# Mutational analysis of a minibinder against a Streptomyces DUF4232 domain-containing protein

Target sequence: MKKNTGTVLAAGALTAAALAGTVAQAQAVPAGDPTAIAACSFHDTEVTVRDLPRPVNHHLLTLTNTGTGRCIAYGAPWTTFGARQDLAGVVEDSQPQSTVVLNPGQSAYAGILLSSAEGSDGHRAANIRVALSDRDGGEQRSGHVLPALPDTWVDNTVRVTYWQSDVDDAIRY

Starting binder sequence (83 residues): SEEELEELREELLNLEVEFTKLYIQLSGENRHELWRQIMEKYGSDFVNAYGKPAWEMDEEELRESIERVKEVIEMVKKLLEKQ

This is the structural model for those sequences.
Amino acid sequence: MKKNTGTVLAAGALTAAALAGTVAQAQAVPAGDPTAIAACSFHDTEVTVRDLPRPVNHHLLTLTNTGTGRCIAYGAPWTTFGARQDLAGVVEDSQPQSTVVLNPGQSAYAGILLSSAEGSDGHRAANIRVALSDRDGGEQRSGHVLPALPDTWVDNTVRVTYWQSDVDDAIRY
Amino acid sequence: SEEELEELREELLNLEVEFTKLYIQLSGENRHELWRQIMEKYGSDFVNAYGKPAWEMDEEELRESIERVKEVIEMVKKLLEKQ
Repeated sequence: MKKNTGTVLAAGALTAAALAGTVAQAQAVPAGDPTAIAACSFHDTEVTVRDLPRPVNHHLLTLTNTGTGRCIAYGAPWTTFGARQDLAGVVEDSQPQSTVVLNPGQSAYAGILLSSAEGSDGHRAANIRVALSDRDGGEQRSGHVLPALPDTWVDNTVRVTYWQSDVDDAIRY
Repeated sequence: SEEELEELREELLNLEVEFTKLYIQLSGENRHELWRQIMEKYGSDFVNAYGKPAWEMDEEELRESIERVKEVIEMVKKLLEKQ
């Protein structure tokens, strides 16, 4: 059976790092149309956060395609603030009207609403954990980024928008 | 009336969105210059007195904030013309 060949190859064929590299490339090809636009990933993007002087109570996330191909910014960013592990909510009314496709060098935007009139249990956060959405609307589990925040106060009602093509659509909530 | 307050809150929000759309296009140098001009004109009042959310403002505060944001938008536009 297949287990017989493993013993002979372990001694000599392991130096064939080319076989491991070849296997890795083959495993990276997803099932589906090879011309389909991939989801934006943390490998091929840069995520930054900036405070905004206006609107008050807002920060802005910027997702920039730093790769060589197009990618789609699905859904909303998956975020937590500082040491708290609770996911920020999502502004559901902020769903974009069309798919947000980023050519190389283009950016998408998400607003962060740090607090609300109904908020409580506030805390300071010095970083935000950001993971991207996959095509199915789930959190990409391949990785995340941790942009530094200026000294930021957030409360238990913190929310983020869906990714937007224009800044104005990200910050009018 | 509450309807009038909500109209002012919406107007302020729209102006704040316009400001930010322009502000993020400024170079780092012009962003520093903008803040120098803001401090010269308003001192700390722009930063401290009306840096609160619109839901905390009364009618007088909303009207004053609207006028100040309109003025700052013009400062940003002038700086962008130089870039």

The site on the DUF4232 protein comprised the stretch from Arg50 to Asn57, nearby Leu60 and Tyr109, and a largely helical patch of Asp166, Val167, Asp168, Ile171 and Arg172. The binder approached it mainly through helix 1, with contributions from helix 2 and the following loop. All structures and binding outcomes here were computed, not measured. Each variant was built from the current lead, the best design up to that point, and compared with it.

1. The first mutation, K21S, was predicted to weaken binding greatly. Lys21 in binder helix 1 had formed a salt bridge with target Asp168, and the variant could not be placed reliably on the target. Short, neutral serine presumably could not replace that charge pairing.

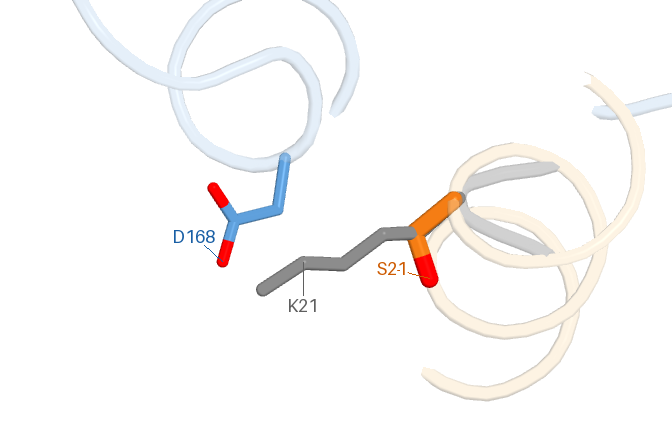
K21S near target Asp168, overlaid on the earlier pose, with the old side chain gray, the new one orange and target residues blue. In every panel, a dashed line is a polar contact in that particular model; the text follows the consensus of the predictions, so the two can differ.

2. For R31K with W55M, the prediction was weaker binding. In binder helix 2, Lys31 kept a positive charge near target Arg50, as Arg31 had. In the loop, Met55 lacked the contacts of Trp55 with target Asn57, Ser116 and Ala117. The effects of the two mutations could not be separated.

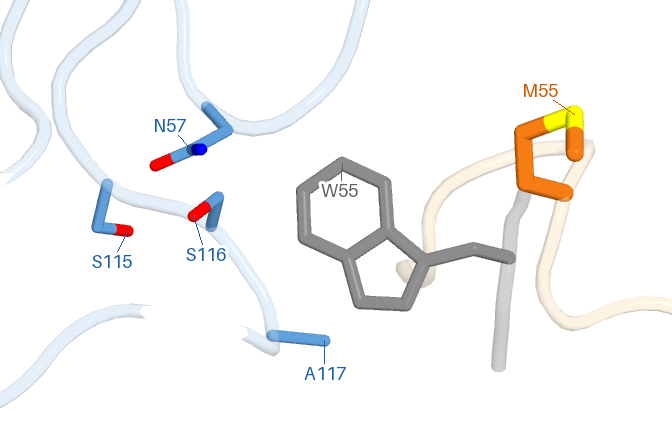
W55M with target Asn57, Ser115, Ser116 and Ala117.

3. If A54P were made, the calculations indicated, binding would probably improve. Neither alanine nor proline at this binder loop position held a lasting target contact. Proline restricts the backbone and may have steadied the loop. The variant became the current lead.

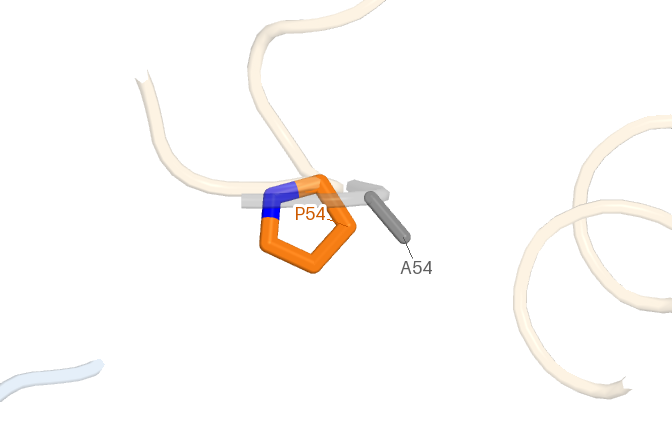
A54P, with no target residue close enough to draw.

4. Given F19H, the variant was expected to fall short of the current lead. Phe19 in binder helix 1 had rested against target Pro53 and Arg54, whereas His19 met only Arg54, which binder Val69 now also touched. The smaller, more polar ring seemed a poorer partner for proline.

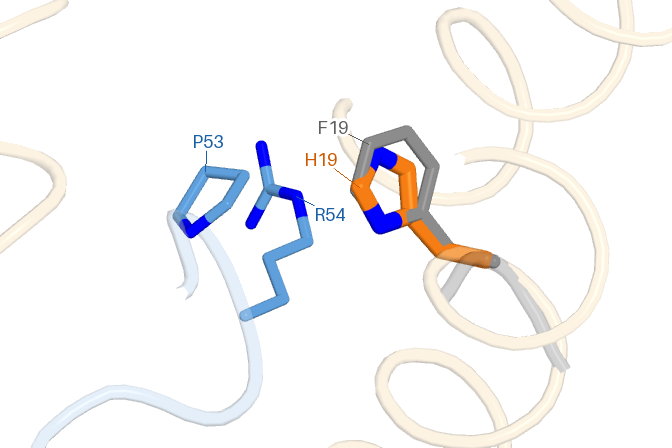
F19H with target Pro53 and Arg54.

5. In the model, E16L with F46N severely impaired recognition, leaving no dependable binding arrangement. Binder Glu16, in helix 1, had lain against target Arg54 and Pro55 and formed a salt bridge with the arginine. Binder Phe46, in the loop, had also contacted Arg54, including through a backbone hydrogen bond. Either mutation could have been responsible.

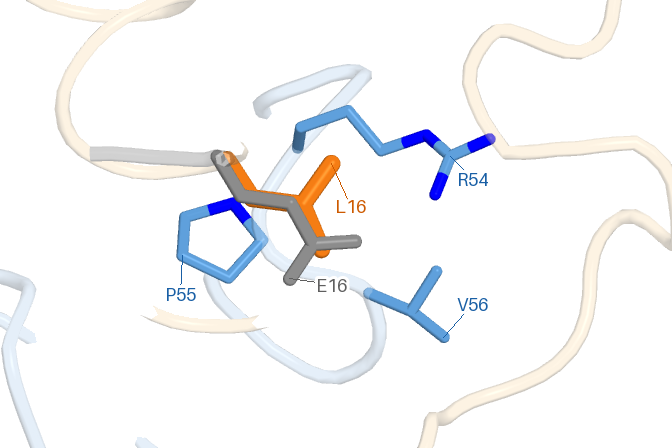
E16L with target Arg54, Pro55 and Val56, overlaid on the earlier pose.

6. The next mutation, E16W, was predicted to harm binding substantially, and the position of the binder was again uncertain. Tryptophan offered a large surface but no negative charge for target Arg54, suggesting that bulk could not replace the salt bridge of binder Glu16.

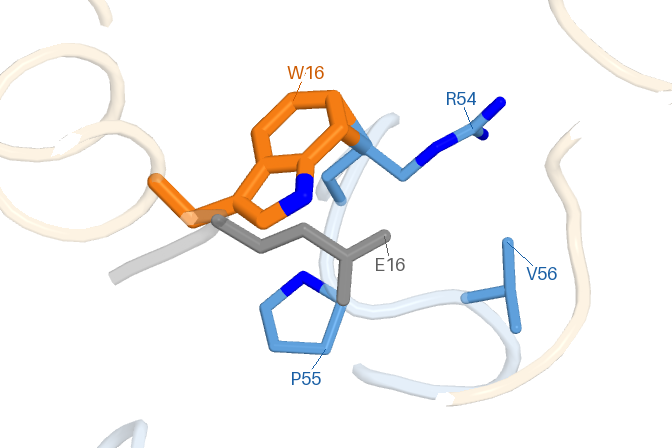
E16W with target Arg54, Pro55 and Val56.

7. For V17N, the computed result was much weaker binding, with no convincing docked structure. Val17 in binder helix 1 had nestled against target Asp168, Ile171 and Arg172. Polar asparagine was probably ill suited to the hydrocarbon surface of isoleucine and the neighboring side-chain stems.

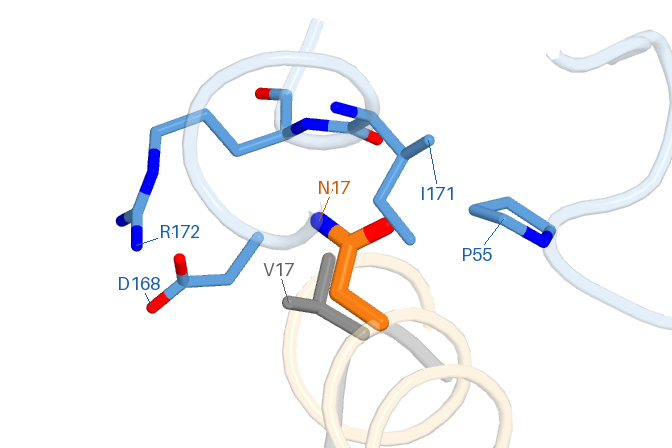
V17N with target Pro55, Asp168, Ile171 and Arg172, overlaid on the earlier pose.

8. If A49I were introduced, binding would probably be severely compromised, according to the model. Binder Ala49 had made no persistent target contact, yet the variant had no reliable placement. The contacts did not explain this, although branched isoleucine may have crowded the loop.

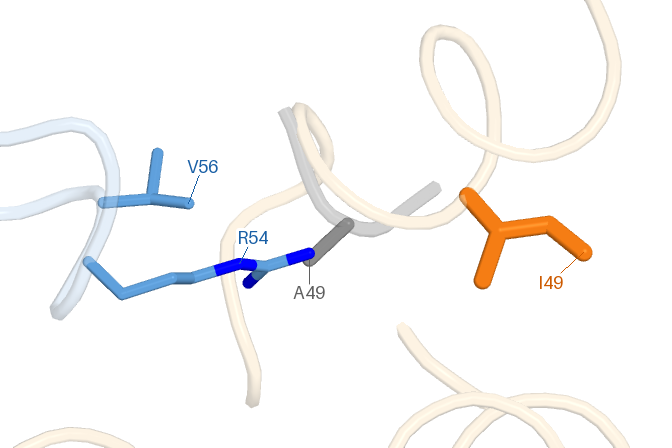
A49I with target Arg54 and Val56.

9. Given K52L, the variant was expected to bind far less well than the current lead. Both lysine and leucine at this binder loop position only grazed target Val56. Binder Trp55 lost its contact with target Asn57, hinting at a disturbed loop, but this hardly accounted for so large an effect.

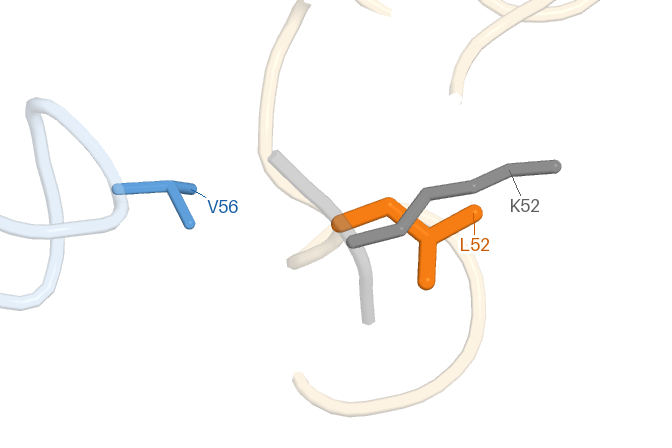
K52L with target Val56.

10. By the calculations, F46M strongly impaired recognition. Met46 retained neither the side-chain contact nor the backbone hydrogen bond of binder Phe46 with target Arg54. Other contacts rearranged, with binder Val47 reaching Arg54 and binder Leu13 leaving target Arg172. The aromatic ring may have held the loop in place against Arg54.

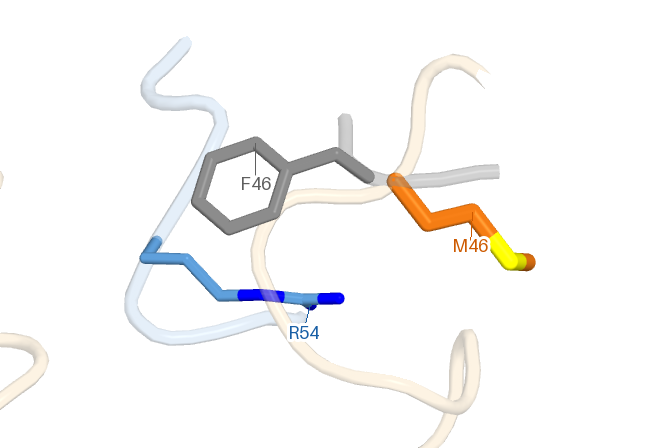
F46M with target Arg54.

11. The pair S27D and Y50E was predicted to help binding. Neither binder loop position had a stable target contact in the current lead or the variant. Added negative charge might have complemented the site's arginines at a distance, but neither mutation was tested alone. Both were carried forward.

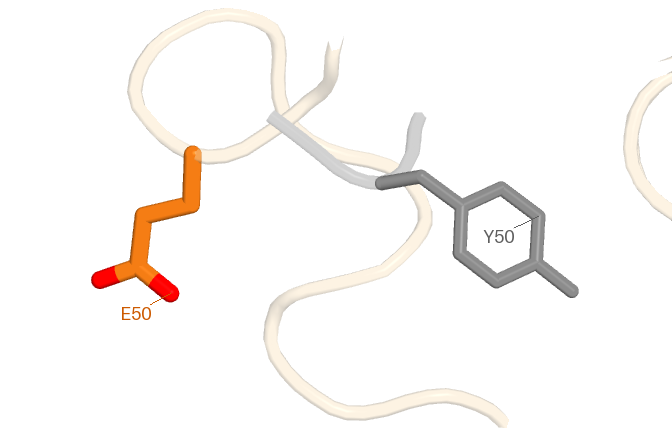
Y50E, with the old binder overlaid on the new pose and no target residue close enough to draw.

12. For W55Y, the prediction was stronger binding. Binder Tyr55 gave up the contacts of tryptophan with target Asn57 and Ser115 to Ala117, and the pose shifted. Binder Tyr23 gained contact with target Arg50 and a hydrogen bond to the Asp51 backbone, while binder Lys21 reached target Val167. Binder Thr20 lost its hydrogen bond to the target Arg54 backbone, and binder Leu13 and Val17 lost contact with target Pro55 and Arg172, respectively. Since Met55 had also shed the tryptophan contacts, the benefit plausibly came from the new pose. This variant became the current lead.

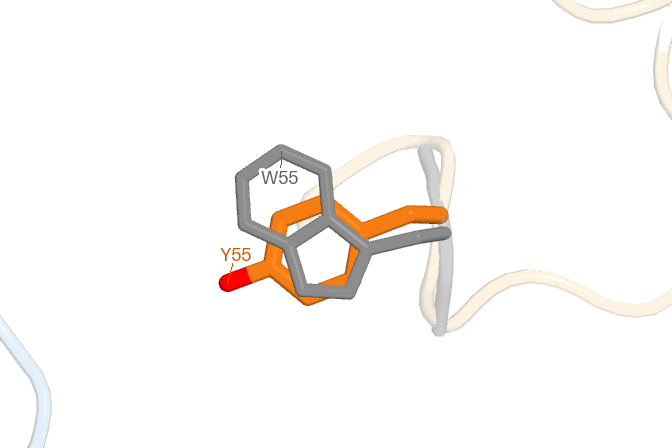
W55Y, with the old binder overlaid on the new pose and no target residue close enough to draw.

13. If R31F and I38A were combined in helix 2, predicted binding would fall sharply. Binder Phe31 removed the like-charge pairing with target Arg50, but Ala38 lost the contact of Ile38 with target Pro53. Binder Tyr23 also disengaged from target Arg50, Asp51 and Leu52, and binder Arg68 approached the similarly charged target Arg54. Any relief of repulsion at position 31 was apparently outweighed.

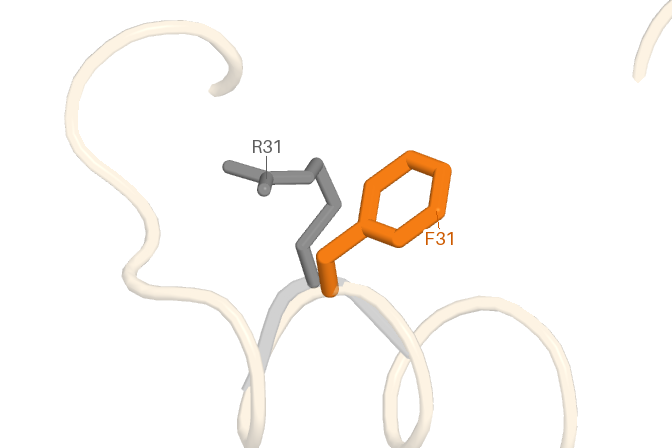
R31F, with the old binder overlaid on the new pose and no target residue close enough to draw.

14. Given T20V, the variant was expected to surpass the current lead. Like threonine, Val20 in binder helix 1 sat against target Leu52 and Ile171, and binder Val17 regained target Arg172. The threonine had already lost its hydrogen bond to the target, so replacing its hydroxyl with a methyl likely suited this nonpolar patch. The mutation was retained.

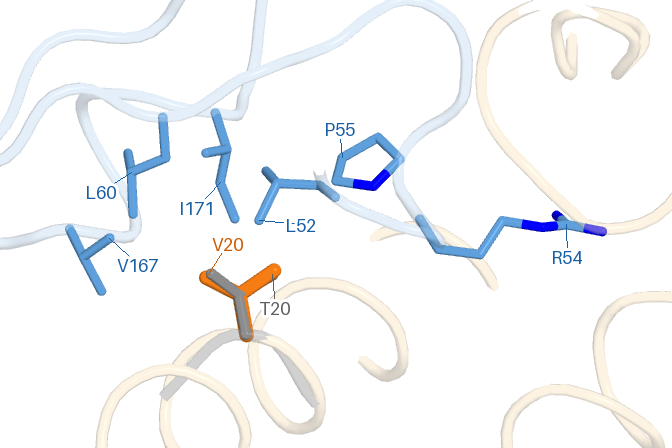
T20V with target Leu52, Arg54, Pro55, Leu60, Val167 and Ile171.

15. In the model, I38T impaired recognition. Binder Ile38 had touched target Pro53, whereas Thr38 did not do so consistently. This single mutation suggested that the position needed the reach of a larger hydrophobic side chain.

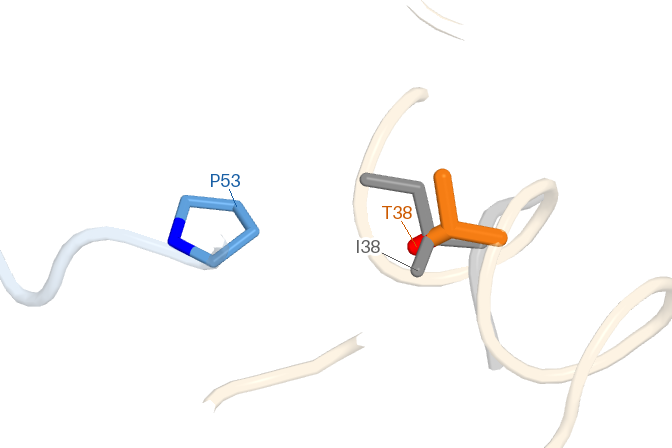
I38T with target Pro53.

16. The combination of E16N and I38P was predicted to weaken binding greatly. Binder Asn16 still touched target Pro55 but lost Arg54 and the salt bridge, while Pro38 lost target Pro53 and may have distorted helix 2. Binder Trp35 and Phe46 lost contact with target Asp51 and Arg54, respectively. A new salt bridge from binder Lys21 to target Asp166 apparently did not compensate, and neither mutation could be singled out.

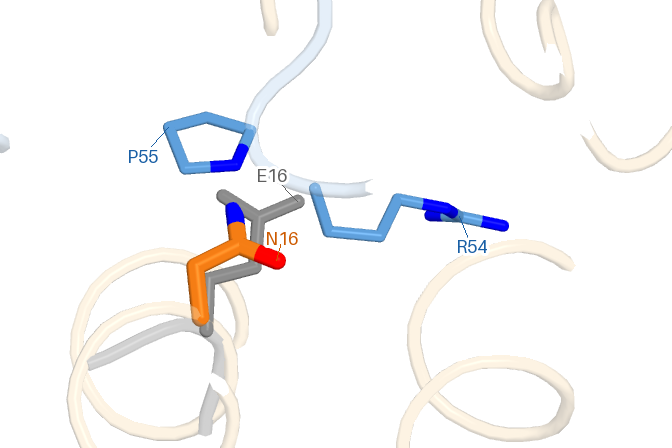
E16N with target Arg54 and Pro55, with the old binder overlaid on the new pose.

17. For F19W, the computed result was much weaker binding. Binder Trp19 kept target Pro53 and Arg54 and added a hydrogen bond to the Arg54 backbone, while binder Lys21 and Glu50 formed salt bridges with target Asp166 and Arg54, respectively. However, binder Tyr23 lost target Pro53 and its hydrogen bond to Asp51, and binder Leu13 lost target Arg172. The larger ring may have displaced its neighbors at a cost exceeding the gains.

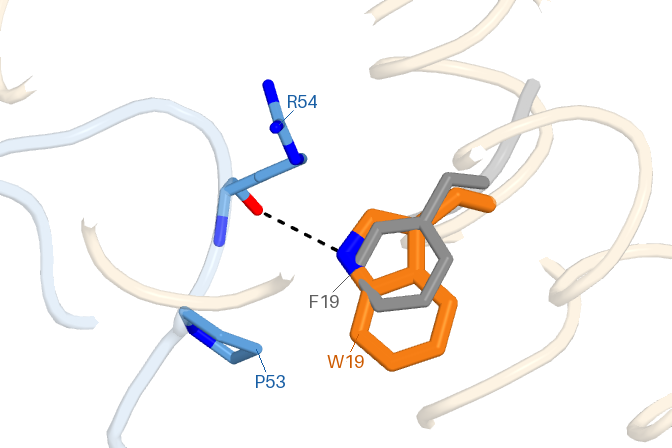
F19W with target Pro53 and Arg54.

18. If S65F were made, predicted binding would remain about the same. In binder helix 3, a hydrogen bond from Ser65 to target Arg54 gave way to packing by Phe65. Binder Phe19 lost Arg54, while binder Asn48 gained a backbone hydrogen bond with target Pro53. These changes seemed to balance, and the mutation was not kept.

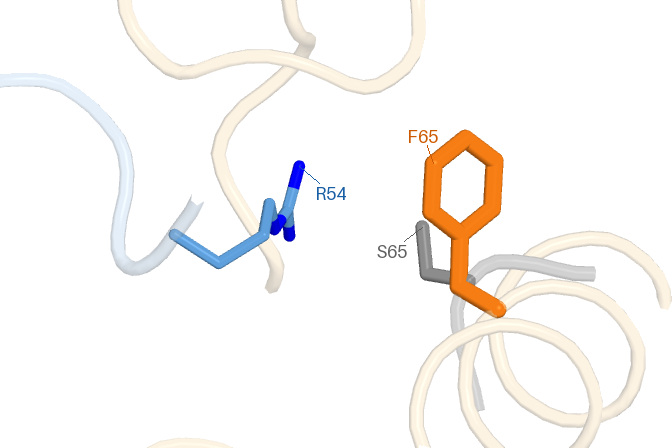
S65F with target Arg54.

The best design was variant 14, which carried T20V, S27D, Y50E, A54P and W55Y. It was predicted to bind far better than the starting design, and its interface was modelled with confidence.

Final binder sequence: SEEELEELREELLNLEVEFVKLYIQLDGENRHELWRQIMEKYGSDFVNAEGKPPYEMDEEELRESIERVKEVIEMVKKLLEKQ

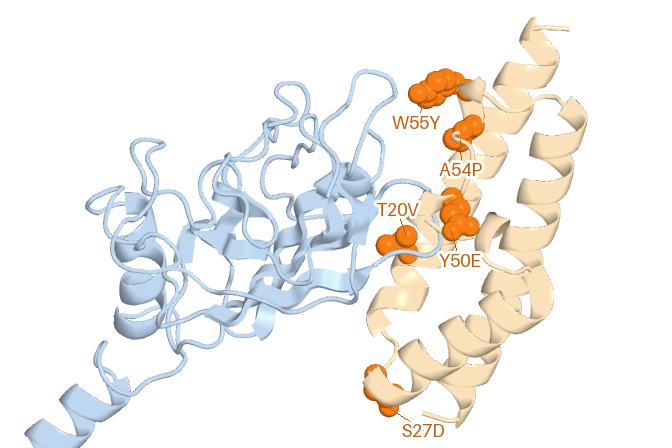
The final complex, with the target pale blue, the binder pale orange and side chains that differ from the start as orange spheres.

Overall, the predictions favored a binder that enclosed target Pro53 and Arg54 while laying helix 1 across Leu52 and Ile171. On the binder, they favored Glu16 and Lys21 for salt bridges with target Arg54 and Asp168, and small hydrophobic side chains, Val17 and Val20, against target Ile171. Phenylalanine suited binder positions 19 and 46, and isoleucine suited position 38, all beside target Pro53. Binder Tyr23, Ile24 and Trp35 covered the neighboring stretch from target Arg50 to Pro53, although they were never mutated. In the binder loops, Pro54, Tyr55 and the Asp27–Glu50 pair were favored without lasting target contacts of their own.

The predictions argued against removing the charge at binder position 16 or 21, placing polar residues at 17 or 38, changing the ring at 19, or giving up the ring at 46. They also disfavored larger or more hydrophobic replacements for binder Ala49 and Lys52, despite the slight contact those residues had with the target.